# Side-chain swaps in a minibinder for a Robinsoniella ZP domain-containing protein

The starting design is a 65-residue minibinder modelled against a ZP domain-containing protein from Robinsoniella.

Target sequence: MILPEGIEKGTAYNVVSVNLNTAECRHFNTELSFSCNILSMNARTRLKFQIFKQEKNQMMPLPLSSGCSYFRNDMVTESNVVTFSAIDCDSYSTPWINYSVFIEIMGQQTVGSVMITNPVLIAIVADSKKRNFVEGDINGQAD

Starting design: SERFRVWNAAKREWRYRTREELKEVAEQGKRRYIGYNFPDPDKLSDDQLVEMVSWFFKTFPRIFQ

Predicted complex (target, then binder):
């Protein structure tokens, strides 16, 4: 994904999404991990990455966390990794959940060449009922 | 015409808007968020439209002062 130069601040892009089929889950947590590469070529950018959650009964997605900022105040030529994680606790009886990562352009417009590559969003559902079980074993978390 | 109250988080004030004005804000928001499938404002109830516009004001205040 190439960020357009001169795009107005506050413009947001959906970088990657995942849809989970949770119809067989009753009460669960979801562990989320996002990573991507940012390639900057004589570029300055200020970005905020954020995970949003939307269930079937929601008209609008809701932010899951405060997000991750990627601020470069000076012109640079570099390659970086952005990575962050979140836990979506106490999900309850829903047929599906969408998780989406958005990038918001913060402050000044992006200058120069900025490319976002290899965006990956991993979502792992952890059914706390089943996990209590594993311990053959005593679950040291809930008990 | 009837006006609906929405919270503008960036300005920290209540704004009173007609349905037509709320639809205009919602359409502006949809154009600024690339790659996400937002609801059609024409198909929303008044309460849903207020919710959608309030979401834009809260979530991405830099677009909507």
């Amino acid at each position: 994904m190439i960020l357009p130069e001169g795009i107005e601040k506050g413009t947001a892009y959906n970088v990657v999404s995942v849809n989970l089929n949770t119809a067989e889950c009753r009460h669960f947590n979801t562990e989320l991990s996002f990573s991507c590469n940012i390639l900057s070529m004589n570029a300055r950018t200020r970005l905020k990455f954020q995970i949003f959650k939307q269930e079937k009964n929601q008209m609008m997605p809701l932010p899951l966390s405060s997000g991750c900022s990627y601020f470069r105040n000076d012109m640079v030529t570099e390659s970086n990794v952005v990575t962050f994680s979140a836990i979506d606790c106490d999900s309850y009886s829903t047929p599906w959940i969408n998780y989406s990562v958005f990038i918001e352009i913060m402050g000044q417009q992006t200058v120069g060449s900025v490319m976002i590559t290899n965006p990956v969003l991993i979502a792992i559902v952890a059914d706390s009922k089943k996990r209590n079980f594993v311990e053959g074993d005593i679950n040291g978390q809930a008990d | 015409s009837e006006r609906f109250r929405v919270w503008n988080a960036a300005k920290r004030e209540w704004r009173y808007r007609t349905r037509e004005e709320l639809k205009e804000v919602a359409e502006q928001g949809k154009r600024r968020y690339i790659g996400y499938n937002f609801p059609d404002p024409d198909k929303l109830s008044d309460d849903q439209l207020v919710e959608m516009v309030s979401w834009f004001f809260k979530t991405f205040p830099r677009i909507f002062q």

All structures and binding outcomes here come from computation, not experiment.

Binder residues Arg32 to Ile34 lie along a target strand, forming backbone hydrogen bonds with its Ala12 and Asn14. The binder's following loop and second helix gather around the target's Met59, Met60 and Pro61. Binder Trp55, Thr59 and Phe60 meet target Phe52, while the binder's tail reaches target Gly10 and Met106.

Each candidate is built from, and compared with, the best design so far, called the incumbent.

## Trp55→Phe

Trp55→Phe, in the binder's second helix, is predicted to be harmless but no improvement, so it is not kept. Phenylalanine still touches target Phe52, Met60 and Pro61, but lacks the indole NH that hydrogen-bonds to the Pro61 backbone. Binder Phe38 gains contact with that proline. The nonpolar contacts may matter more here than the hydrogen bond.

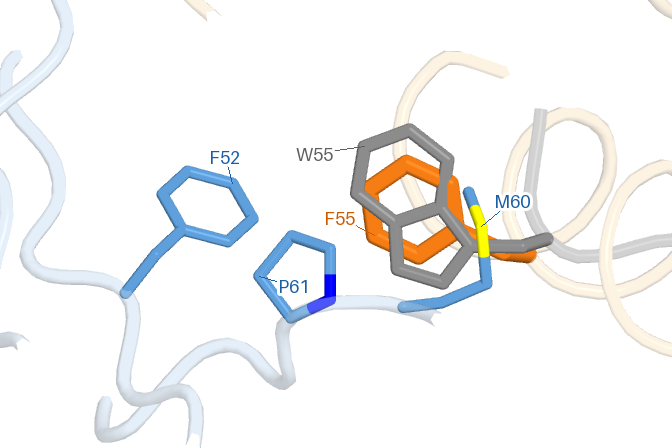
Trp55→Phe beside target Phe52, Met60 and Pro61, with the old side chain gray, the new one orange and target residues blue. Only one of the repeated predictions is pictured each time, with dashes for its possible hydrogen bonds; the text follows the consensus of the predictions, so the two can differ.

## Arg32→Glu/Phe38→Tyr/Ile63→Val

With Arg32→Glu/Phe38→Tyr/Ile63→Val, the candidate is less likely to bind, by the model, and is set aside. In the incumbent, Arg32 forms a salt bridge with target Glu8 and hydrogen bonds with target Lys9, Thr11 and Ala12. Binder Phe38 rests against target Met60, and binder Ile63 against target Gly10.

The candidate cannot be placed reliably, so its contacts are unknown. Repulsion between the new glutamate and target Glu8 is plausible, but none of these swaps is tested alone.

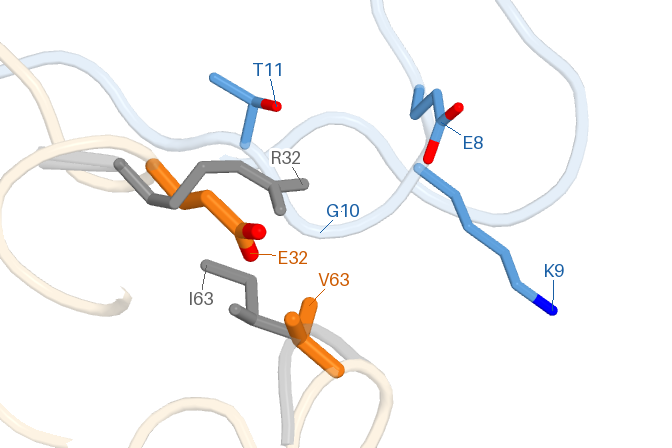
Arg32→Glu and Ile63→Val, shown with target Glu8, Lys9, Gly10 and Thr11.

## Ile63→Thr

The tail swap Ile63→Thr leaves predicted binding about level, and the incumbent stays. Isoleucine lies against target Gly10, whereas the smaller, more polar threonine only grazes target Lys9, Gly10 and Glu104. Binder Phe60 also loses contact with target Phe52. Neither of the original contacts seems essential.

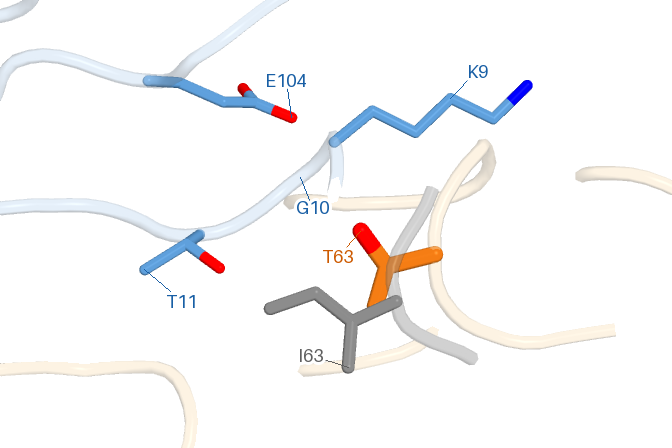
Ile63→Thr near target Lys9, Gly10, Thr11 and Glu104.

## Glu51→Trp

Glu51→Trp, in the second helix, is predicted to be neutral and is not retained. Glutamate touches target Met59, and tryptophan extends that contact to target Met60. A large ring is a reasonable partner for methionines, but the added contact brings no evident benefit.

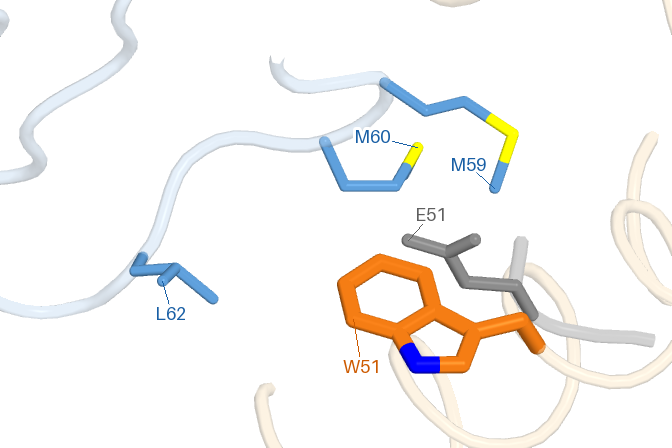
Glu51→Trp with target Met59, Met60 and Leu62.

## Glu51→Met

By the model, Glu51→Met makes binding neither more nor less likely, so glutamate remains. Methionine keeps the contact with target Met59, and binder Arg62 picks up one with target Lys9. Together with the tryptophan result, this suggests that greater hydrophobicity at binder position 51 offers little.

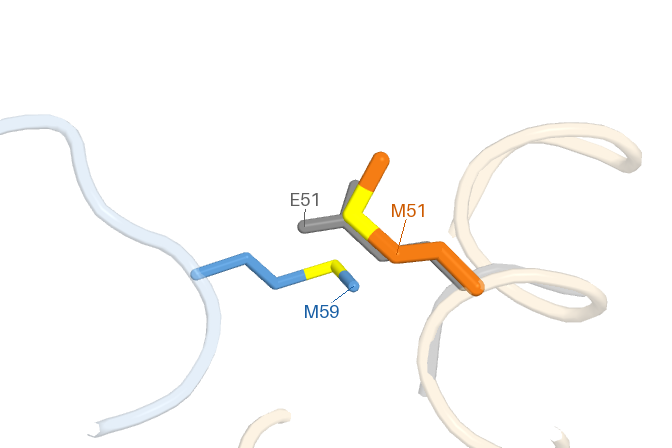
Glu51→Met next to target Met59.

## Thr59→Tyr

Thr59→Tyr makes the candidate far more likely to bind, by the model, and it becomes the incumbent. From the end of the second helix, threonine reaches only target Phe52. Tyrosine keeps that contact and extends to target Leu62 and Pro63, while binder Arg62 gains contact with target Lys9.

The likely explanation is reach: these phenylalanine, leucine and proline side chains offer a nonpolar surface that a broad ring can cover and a short threonine cannot.

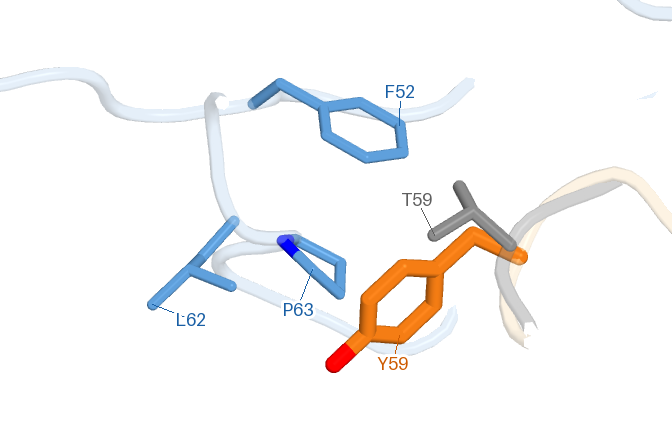
Thr59→Tyr alongside target Phe52, Leu62 and Pro63.

## Val25→Ile

Added to the Tyr59 incumbent, Val25→Ile is predicted to make little difference and is not kept. The swap adds one carbon in the binder's first helix, where neither side chain makes lasting contact with the target.

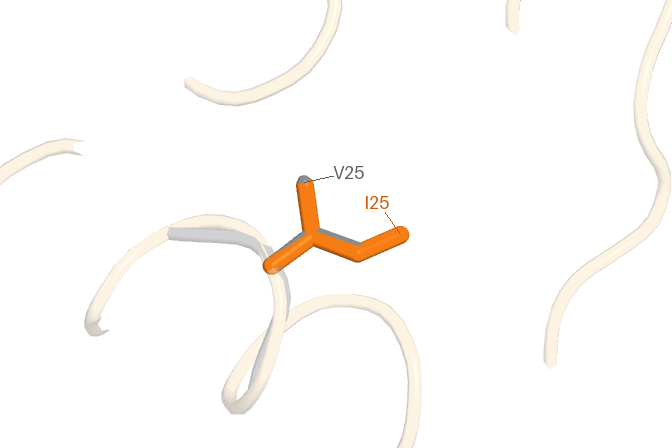
Val25→Ile, with no target residue close enough to draw.

## Phe60→Trp

Phe60→Trp is predicted to be harmful, so the incumbent keeps phenylalanine. Sitting just past the second helix, that residue touches target Ala12, Phe52 and Glu104, while tryptophan retains only Ala12. The larger ring may fit poorly against these strand residues.

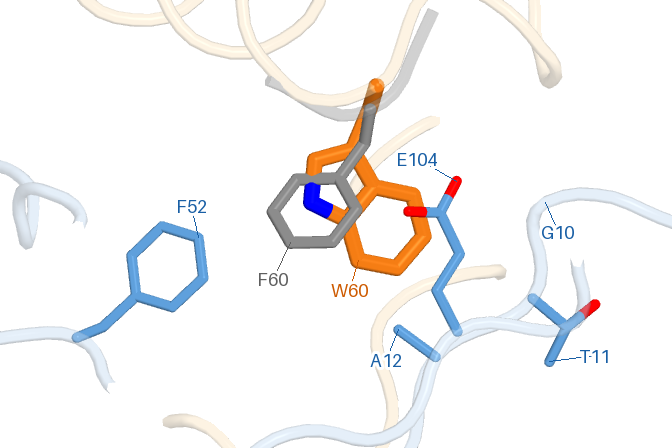
Phe60→Trp among target Gly10, Thr11, Ala12, Phe52 and Glu104.

## Tyr33→Ile

The loop swap Tyr33→Ile is predicted to be helpful and joins Tyr59 in the incumbent. Both side chains contact target Ala12 and Phe102, so their partners alone do not explain the gain. Nearby, binder Tyr36 gains contact with target Asn14, and binder Pro39 loses target Met59.

Isoleucine is β-branched and favors an extended backbone, which may suit a segment that pairs with a target strand.

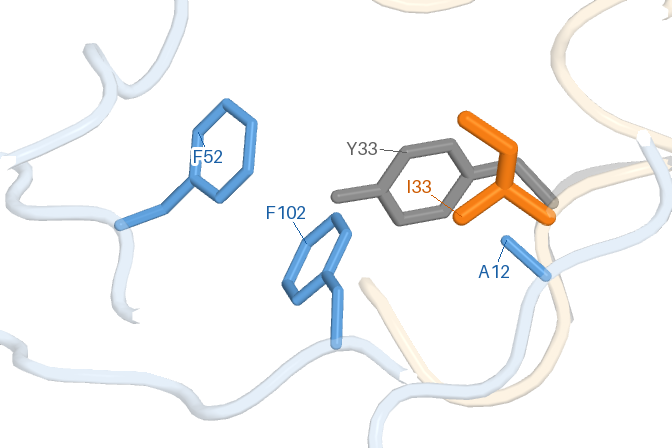
Tyr33→Ile with target Ala12, Phe52 and Phe102.

## Trp14→Ser

Despite removing a large ring, Trp14→Ser is predicted to be harmless; with no gain, the incumbent stands. The position lies in the binder's second strand, and neither residue engages the target consistently.

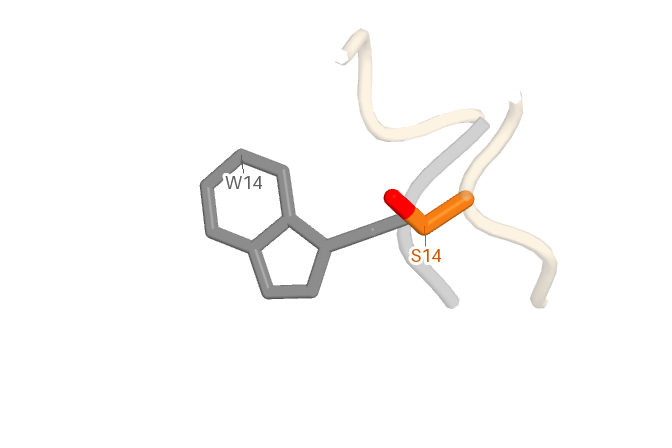
Trp14→Ser, with no target residue within drawing distance.

## Ile34→Tyr/Glu51→Asp/Arg62→Asp

The Ile34→Tyr/Glu51→Asp/Arg62→Asp candidate is about as likely to bind as the incumbent, by the model, and is not adopted. Binder Tyr34 preserves the backbone bonds to target Ala12 and Asn14 and the contact with target Tyr13, and adds target Thr11. The shorter Asp51 only brushes target Met59.

In the incumbent, Arg62 touches target Lys9 and Met106 and forms a salt bridge with target Glu104, though it lies near the target's positive Lys48. Aspartate keeps the Lys9 contact but puts a negative charge beside Glu104. Either these changes are all minor or they offset one another.

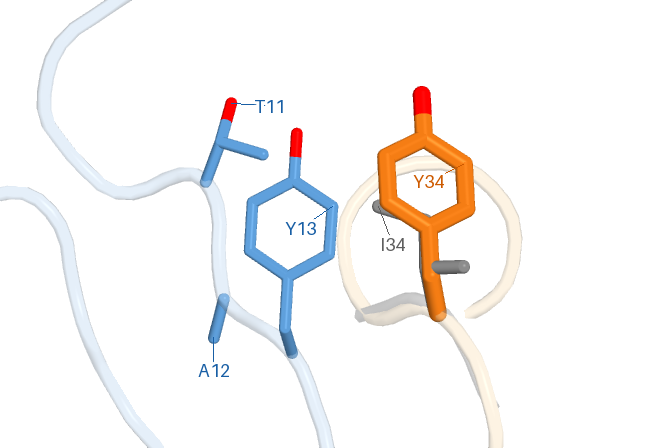
Ile34→Tyr beside target Thr11, Ala12 and Tyr13.

## Gly35→Gln

Predicted binding hardly moves with Gly35→Gln, and glycine stays. This loop position hydrogen-bonds to target Asn14 through its backbone, which glutamine also does, plausibly explaining the tolerance. Binder Pro39 regains target Met59, while binder Tyr36 loses target Ser100.

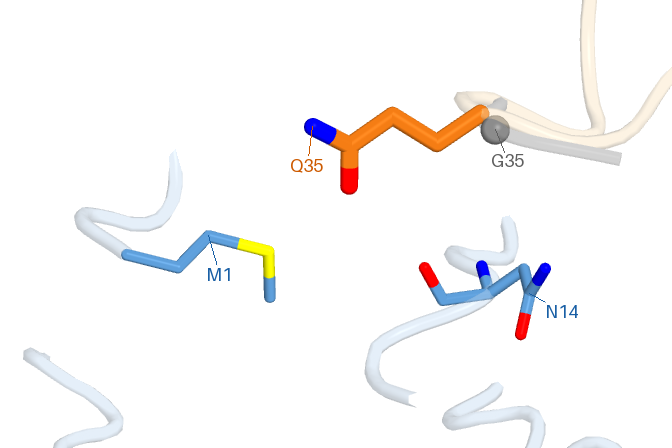
Gly35→Gln near target Met1 and Asn14.

## Ile34→Val/Phe60→Asn/Ile63→Asn

Together, Ile34→Val/Phe60→Asn/Ile63→Asn are predicted to be harmless, without displacing the incumbent. Binder Val34 maintains the strand pairing and the contact with target Tyr13. Binder Asn60 trades the ring's contacts with target Ala12, Phe52, Phe102 and Glu104 for a hydrogen bond to the target's Gly10 backbone. Binder Asn63 merely skims target Lys9 and Gly10.

Elsewhere, binder Phe38 and Phe56 gain target Pro61 and Met60, respectively, and binder Arg62 no longer sits near target Lys48, all of which may compensate. Since asparagine is tolerated at position 60 in this company, tryptophan's penalty may reflect bulk more than lost contacts.

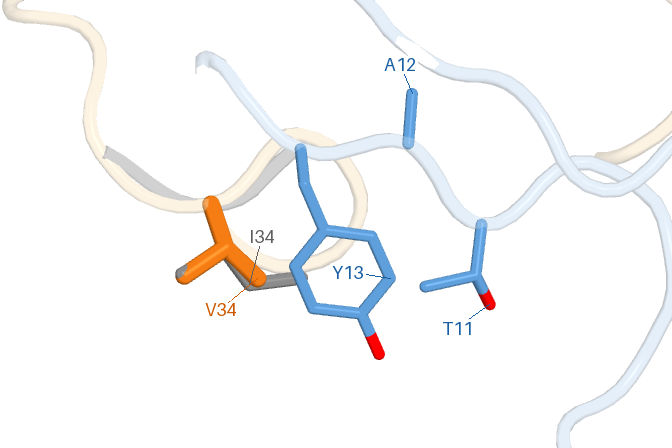
Ile34→Val beside target Thr11, Ala12 and Tyr13.

## Val25→Ile with Ile33 present

Val25→Ile, now on the incumbent carrying Ile33 and Tyr59, is again predicted to be neutral and is left out. As before, neither side chain at this first-helix position holds a contact with the target.

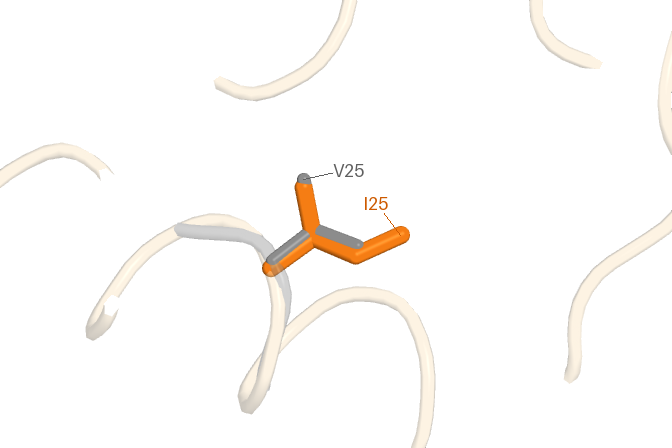
Val25→Ile in the binder, with no target residue near enough to show.

## Arg32→Tyr/Tyr36→His/Ile33→Phe

The model finds Arg32→Tyr/Tyr36→His/Ile33→Phe about as likely to bind as the incumbent, which remains. Binder Tyr32 loses arginine's side-chain interactions but keeps the backbone bond to target Ala12. Binder Phe33 meets target Ala12 and Phe102, as isoleucine does.

Binder His36 still touches target Phe102 and now hydrogen-bonds to target Asn14, but gives up target Gln54, Pro61 and Ser100. Among other shifts, binder Gly35 loses its bond to target Asn14, and binder Pro39 regains target Met59. The preserved strand pairing may be why so much change is tolerated.

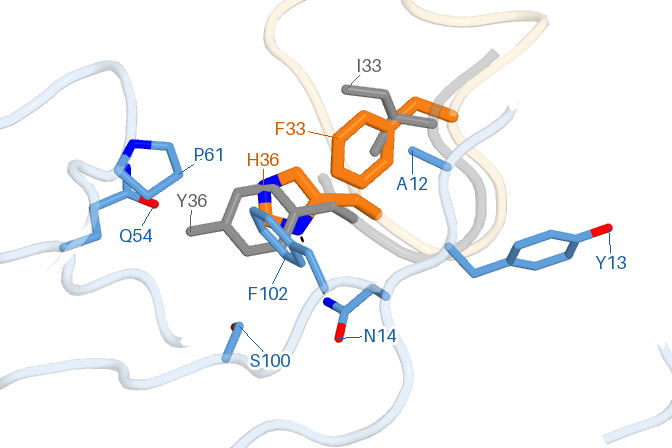
Tyr36→His and Ile33→Phe with target residues including Ala12, Asn14, Gln54, Pro61 and Phe102.

## Arg32→Tyr

On its own, Arg32→Tyr is predicted to be harmless, though it earns no place in the incumbent. At the end of the first helix, tyrosine replaces the salt bridge to target Glu8 with a hydrogen bond. The bonds to target Lys9 and Thr11 disappear, while the backbone bond to target Ala12 survives.

The salt bridge therefore looks dispensable, and its loss alone probably does not explain the earlier setback involving Arg32→Glu.

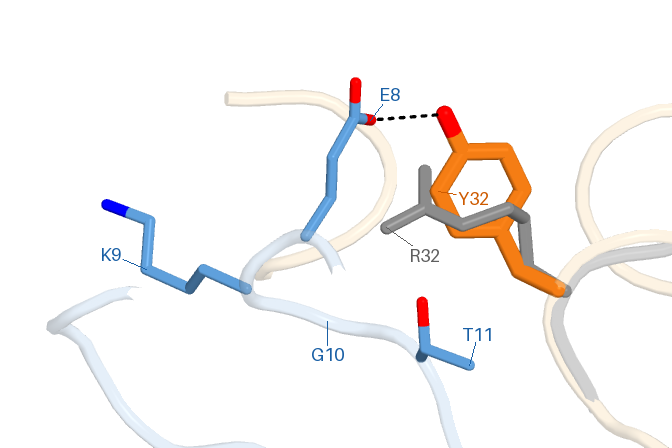
Arg32→Tyr near target Glu8, Lys9, Gly10 and Thr11.

## Trp14→Ser/Val25→Ile/Glu51→Asp

Combining Trp14→Ser/Val25→Ile/Glu51→Asp makes the candidate more likely to bind, by the model, and all three swaps are carried forward. Binder positions 14 and 25 have no persistent target contact before or after. Binder Asp51 keeps only a glancing contact with target Met59, and binder Phe56 gains one with target Met60.

These contacts do not readily explain the gain, since the Phe56 contact also appears in a neutral candidate. The first two swaps are neutral alone and the third belongs to an earlier neutral combination, so none can take individual credit.

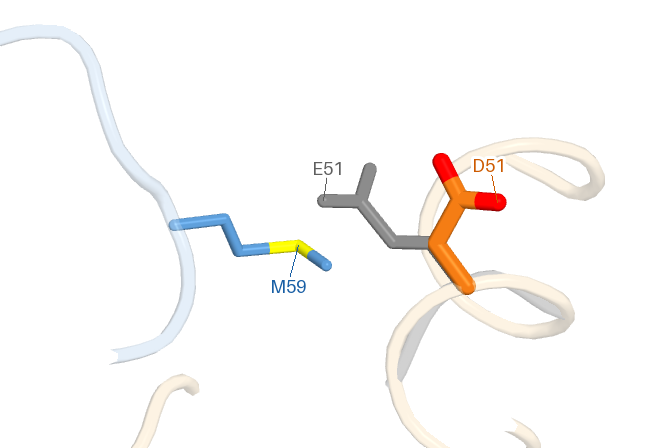
Glu51→Asp next to target Met59.

## The best design: Trp14→Ser/Val25→Ile/Tyr33→Ile/Glu51→Asp/Thr59→Tyr

This last incumbent ranks highest in the series. By the model, it is far more likely to bind than the starting design, and its interface is predicted with confidence.

Final sequence: SERFRVWNAAKRESRYRTREELKEIAEQGKRRIIGYNFPDPDKLSDDQLVDMVSWFFKYFPRIFQ

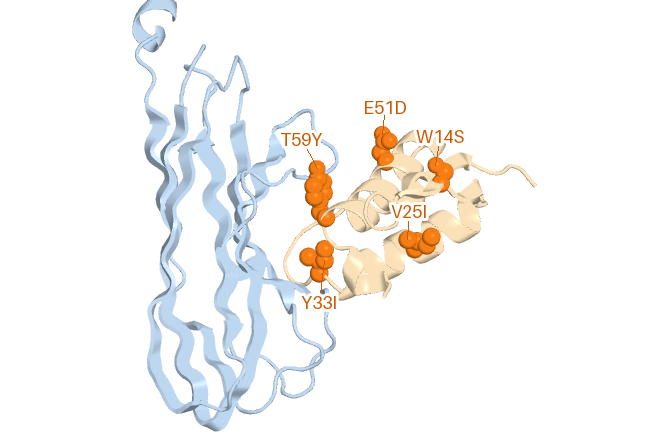
The whole final complex, with the target pale blue, the binder pale orange and side chains that differ from the start as orange spheres.

## What this target wants from a binder

The predictions most strongly favor covering target Phe52, Leu62 and Pro63, as tyrosine does from binder position 59. They also favor isoleucine over tyrosine at binder position 33, within the segment whose backbone pairs with target Ala12 and Asn14. That pairing persists with arginine or tyrosine at binder position 32 and, in combined swaps, valine or tyrosine at 34.

Around target Met59, Met60 and Pro61, the best model places mostly aromatic and nonpolar binder residues: Tyr36, Phe38, Pro39, Leu44, Met52, Trp55 and Phe56. Phenylalanine serves about equally at 55, and several of the others are untested. Binder position 51 gains nothing from hydrophobic bulk; aspartate there is favored as a set with Ser14 and Ile25. The tail accepts a polar residue at 63.

The predictions argue against tryptophan at binder position 60. They also counsel caution with an acidic residue at binder position 32, facing target Glu8, although that evidence comes only from a combined swap.